# Designing a Minibinder for a Mycobacterial Acyl Carrier Protein

A serine at the start of a helix is the landmark of this site on the acyl carrier protein of Mycobacteriaceae. In such proteins, this serine bears the phosphopantetheine arm that holds growing acyl chains.

Target: MKPSTPEAVSAALTEILRDDMNVDVRRVTPESRLIDDVGLDSVAFAVGMVAIEDKLGVALSEEDLLSCDTVGDLEAAILIKVPAAQANS

Starting binder, a helical protein of 70 residues: SPRRRRLRRIRRHLRPLVEFIRELREAVGGDVRPARAKRREYLEALQELRRRDPDGFLEELEALRRRVLN

The serine is target S42, followed by the hydrophobic V43, F45, A46, V47, M49 and V50, with acidic residues on either side. Each design mutates the incumbent, meaning the best design so far, and is compared with it. All structures and binding outcomes here are computer predictions, not measurements.

## 1. L7->F and L14->F

Together, L7->F and L14->F are expected to reduce affinity sharply. Binder L7 has no steady contact, but L14, also on helix 1, rests against target F45, A46, M49 and E62. The mutant has no reliable binding pose. A ring may crowd the space around position 14, although neither mutation is tested alone.

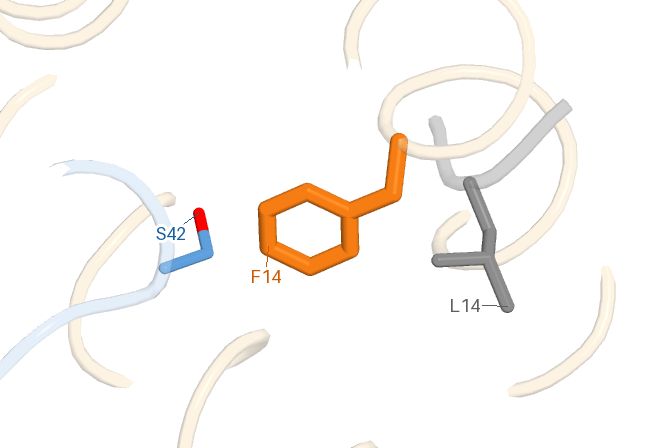
L14->F is shown with target S42, the old side chain in gray, the new in orange and the target in blue. The close-ups each come from a single predicted structure, whose polar contacts are dashed; a bond that most other predictions lack is treated as absent in the text.

## 2. I21->D and Q47->A

Pairing I21->D with Q47->A is expected to reduce affinity. Binder I21 covers target A46, V47 and V50, while Q47 on helix 2 touches target V43. The mutant cannot be placed with confidence, plausibly because aspartate brings charge to a nonpolar patch and alanine offers little surface.

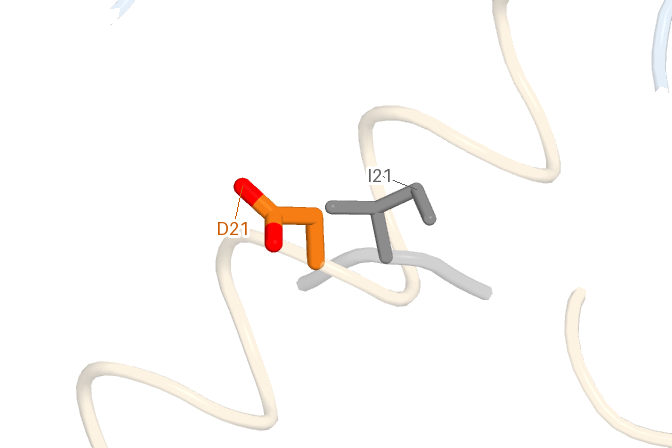
A close-up shows I21->D on the binder.

## 3. Q47->I

On its own, Q47->I is expected to reduce affinity greatly. The glutamine lies against target V43, yet a hydrophobic replacement leaves the pose uncertain. That contact does not explain the loss; perhaps glutamine's polar tip or flexibility matters.

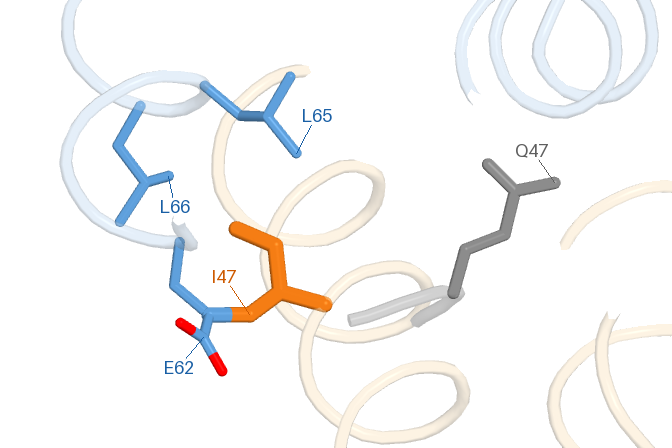
Q47->I appears with target E62, L65 and L66.

## 4. I10->L and L14->W

A large reduction in affinity is expected from I10->L with L14->W. Binder I10 sits against target I35 and S42, one helical turn from binder L14, and no dependable pose remains once both change. Tryptophan may be too bulky beside target F45, or leucine's different branching may fit poorly at position 10.

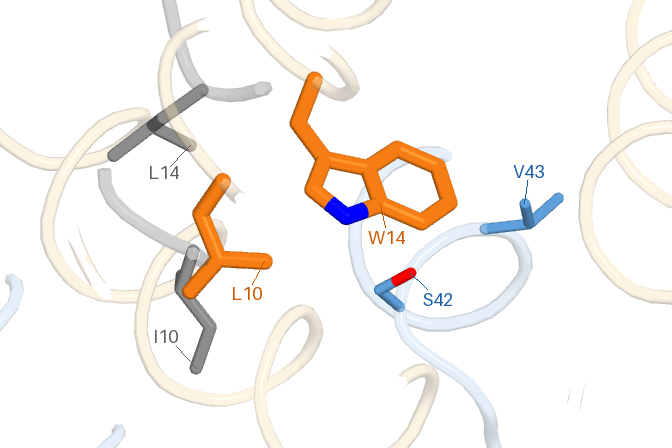
L14->W and I10->L are drawn with target S42 and V43.

## 5. L14->R and R15->L

The swap of L14->R and R15->L is expected to reduce affinity steeply. In the incumbent, L14 meets largely nonpolar surface and R15 forms a salt bridge with target E62. The mutant finds no convincing pose, suggesting that the same side chains cannot serve in exchanged positions.

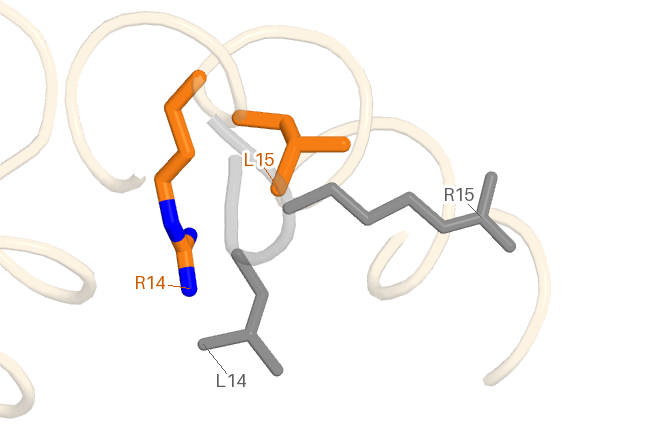
A close-up shows the binder mutations L14->R and R15->L.

## 6. R25->I and Q47->I

With R25->I and Q47->I, affinity is expected to fall. Isoleucine cannot reproduce the salt bridge from binder R25 to target D54, and the glutamine beside target V43 is gone too. The pose is uncertain, so contacts cannot explain why the penalty is smaller than for Q47->I alone.

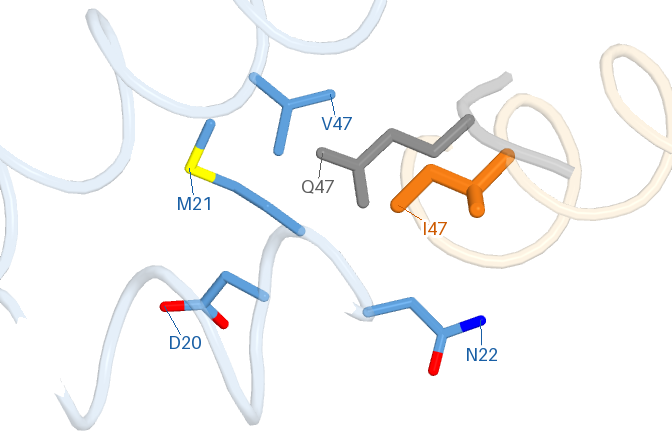
Q47->I is shown with target D20, M21, N22 and V47.

## 7. L17->R and R40->K

Combining L17->R and R40->K is expected to reduce affinity severely. Binder L17 lies over target S42 and V43, and binder R40 donates a hydrogen bond to the backbone of target D19. No trustworthy pose results. Burying a charge at position 17 is a possible cause, though it is not isolated.

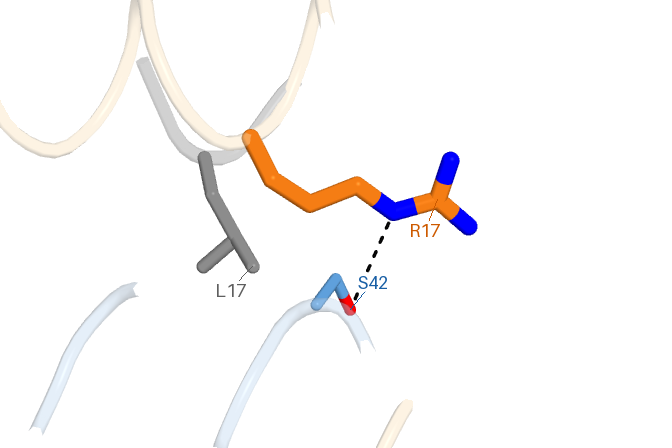
L17->R is drawn with target S42.

## 8. R3->H and R40->K

R3->H together with R40->K is expected to enhance affinity. Where binder R3 has no lasting contact, H3 nestles against target I35 and D36 and hydrogen-bonds to D36. Binder K40 gives up the bond to target D19, while binder H13 gains contact with target S42.

The new anchor at the start of helix 1 may outweigh the lost bond, but the gain belongs to the pair. Both mutations carry forward in the new incumbent.

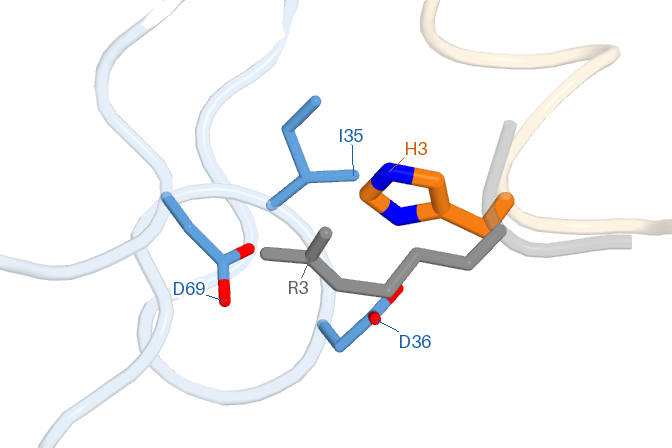
R3->H appears with target I35, D36 and D69.

## 9. L14->R and I21->W

Much lower affinity is expected from L14->R with I21->W. In this incumbent, L14 touches target F45, A46, E62 and L66, and I21 touches target A46, V47 and V50. Charge at one position and bulk at the other may disrupt this packing, and the mutant has no settled pose.

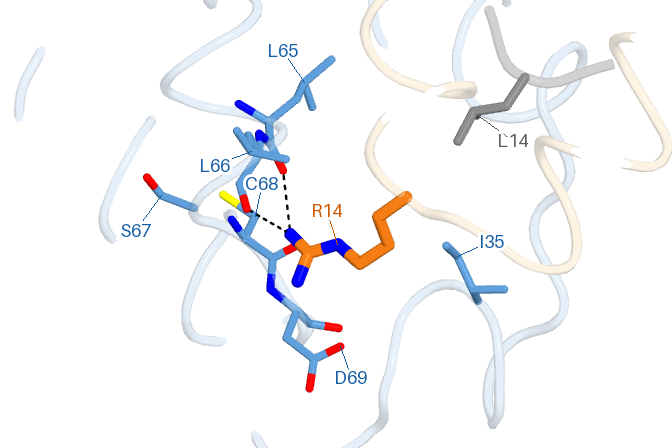
L14->R is shown with target residues including I35, L65 and L66.

## 10. R11->Y and L14->I

The mutations R11->Y and L14->I are expected to reduce affinity greatly. Binder R11 and L14 both lean on target L66, whereas their replacements yield no reliable arrangement. Isoleucine keeps leucine's size but branches nearer the backbone, so shape may matter at position 14, though the tyrosine could also be responsible.

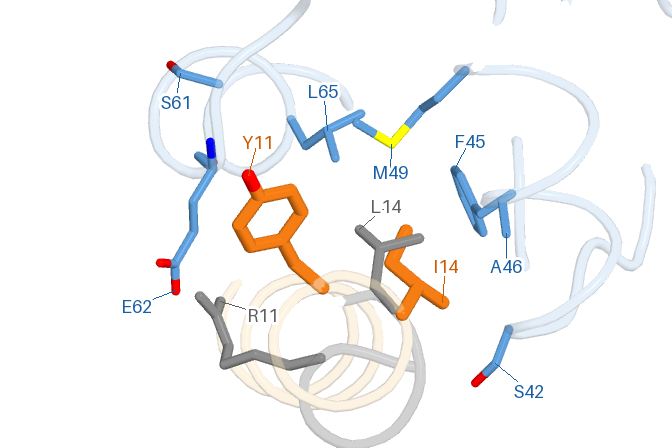
L14->I and R11->Y are drawn with target residues including F45, A46, M49 and E62.

## 11. R50->E

The single mutation R50->E is expected to enhance affinity greatly. Binder R50, on helix 2, rests on target V43; E50 instead hydrogen-bonds to target S42. Binder Q47 gains a hydrogen bond to target D41 and binder L43 reaches target V43, while binder H13 draws back from the serine.

E50 also lies near the like charge of target D41. The new bonds and packing apparently outweigh that repulsion, so an acidic target need not call for basic residues everywhere. This design becomes the incumbent.

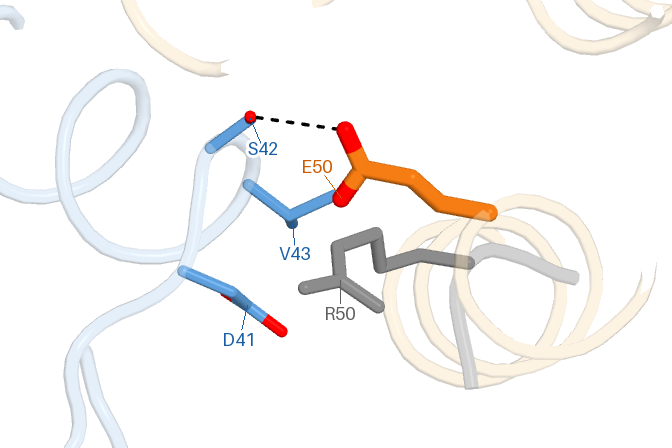
R50->E is shown with target D41, S42 and V43.

## 12. L43->F and Q47->F

Introducing L43->F and Q47->F is expected to reduce affinity. Binder position 43 shifts from target V43 to V47, and binder F47 spreads over target M21, V43, A44 and V47. Binder R6 and R9 gain salt bridges to target D41.

However, the ring cannot keep glutamine's hydrogen bond to target D41, and binder E50 loses its bond to target S42. Those bonds may be worth more than the added contacts.

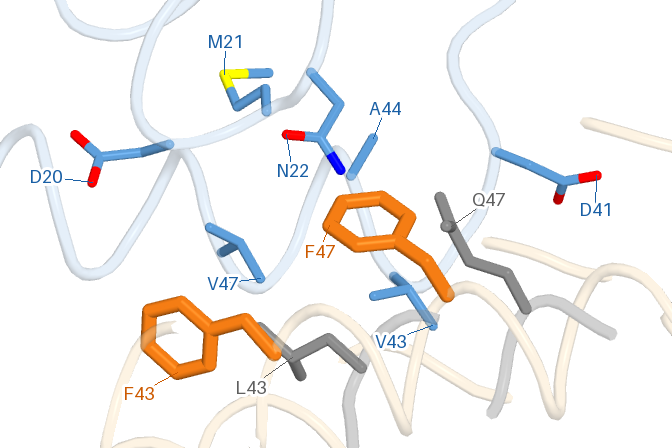
Q47->F and L43->F appear with target residues including M21, D41, V43, A44 and V47.

## 13. H13->Y

Reduced affinity is expected for H13->Y. On helix 1, H13 only grazes target S42, while tyrosine settles against it, and binder R11 gains a salt bridge with target E63. These contacts do not account for the decline, and the incumbent keeps H13.

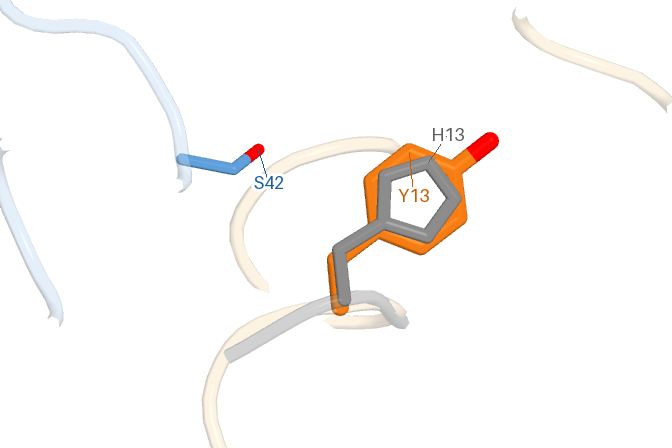
H13->Y is drawn with target S42.

## 14. R9->I and I21->F

Together, R9->I and I21->F are expected to enhance affinity. Binder position 9 merely brushes target S42 before and after. Binder F21 retains target A46 and V47 and exchanges V50 for V43. Elsewhere, binder R25 gains a salt bridge to target E53, binder V32 and R36 meet target D54 and D20 respectively, and binder L7 leaves target I35.

A flat ring plausibly suits these small hydrophobic residues, although its effect is not separated from that of R9->I. Both mutations enter the incumbent.

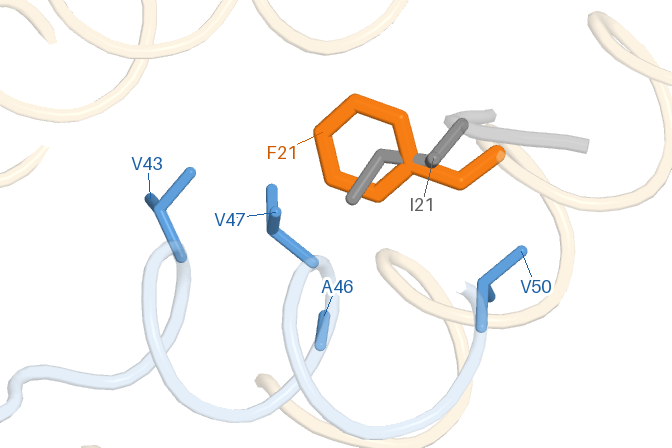
I21->F is shown with target V43, A46, V47 and V50.

## 15. K40->L

K40->L is expected to leave affinity essentially unchanged. In this incumbent, K40 hydrogen-bonds to the backbone of target D19; leucine lies against target D20 instead. Binder L43 loses target V43, and binder R36 approaches the like charge of target K55. The backbone bond seems dispensable, but with no gain, K40 stays.

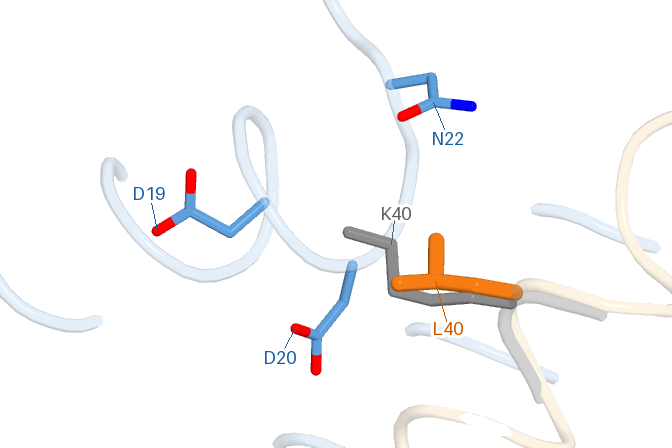
K40->L appears with target D19, D20 and N22.

## 16. F21->S and R25->E

A steep reduction in affinity is expected from F21->S with R25->E. Binder F21 covers target V43, A46 and V47, and binder R25 pairs with target E53 and D54; neither replacement holds a steady contact. Binder V18, V32 and R36 also lose packing. Serine is probably too small and polar for the patch, while glutamate would face its own charge.

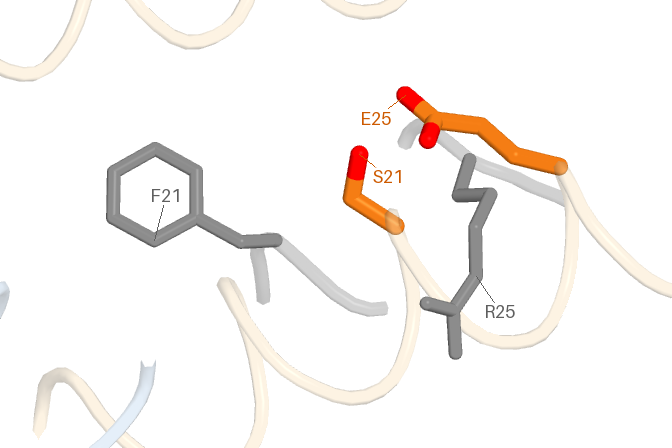
A close-up shows F21->S and R25->E on the binder.

## 17. L43->M

Affinity is expected to stay about the same with L43->M. Binder L43 touches target M21 and V43, while methionine touches target M21, A44 and V47. Binder R39 loses target A51, and binder R36 nears the positive target K55. One hydrophobic fit seems to replace another, and the incumbent stands.

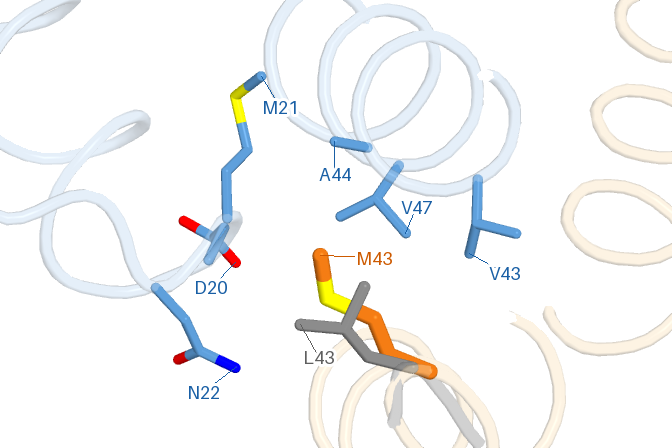
L43->M is drawn with target residues including M21, V43, A44 and V47.

## What the target wants

Design 14 is the best overall, with far higher predicted affinity than the start and a confidently modelled interface. It carries R3->H, R9->I, I21->F, R40->K and R50->E.

Final binder: SPHRRRLRIIRRHLRPLVEFFRELREAVGGDVRPARAKRKEYLEALQELERRDPDGFLEELEALRRRVLN

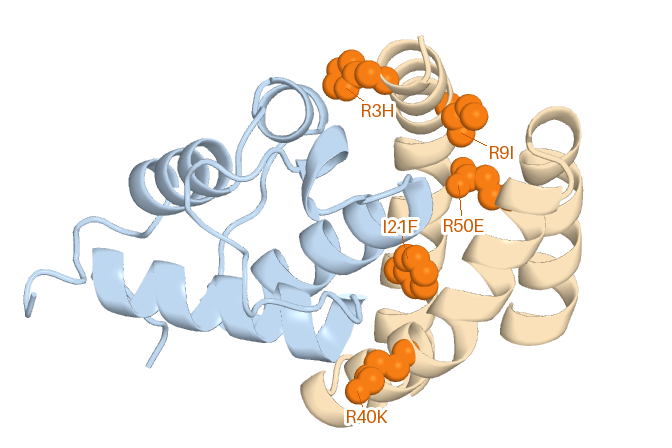
The final complex shows the target in pale blue and the binder in pale orange, with side chains that differ from the start as orange spheres.

The predictions favor a hydrophobic stripe on binder helix 1, made of I10, L14, L17, V18 and F21, laid along the target helix from S42 to M49. Flanking binder arginines at 15, 22, 25, 36 and 39 pair with target acids. Hydrogen-bonding side chains complete the fit: binder H3 to target D36, Q47 to target D41, and E50, the one gain traced to a single mutation, to target S42.

Binder position 40 tolerates lysine or leucine, and position 43 leucine or methionine. The predictions disfavor nonpolar replacements for binder Q47 and tyrosine at position 13. On the evidence of paired mutations, they also disfavor replacing binder L14, putting charged or small polar residues in the stripe, and removing the positive charges that face target E53, D54 and E62.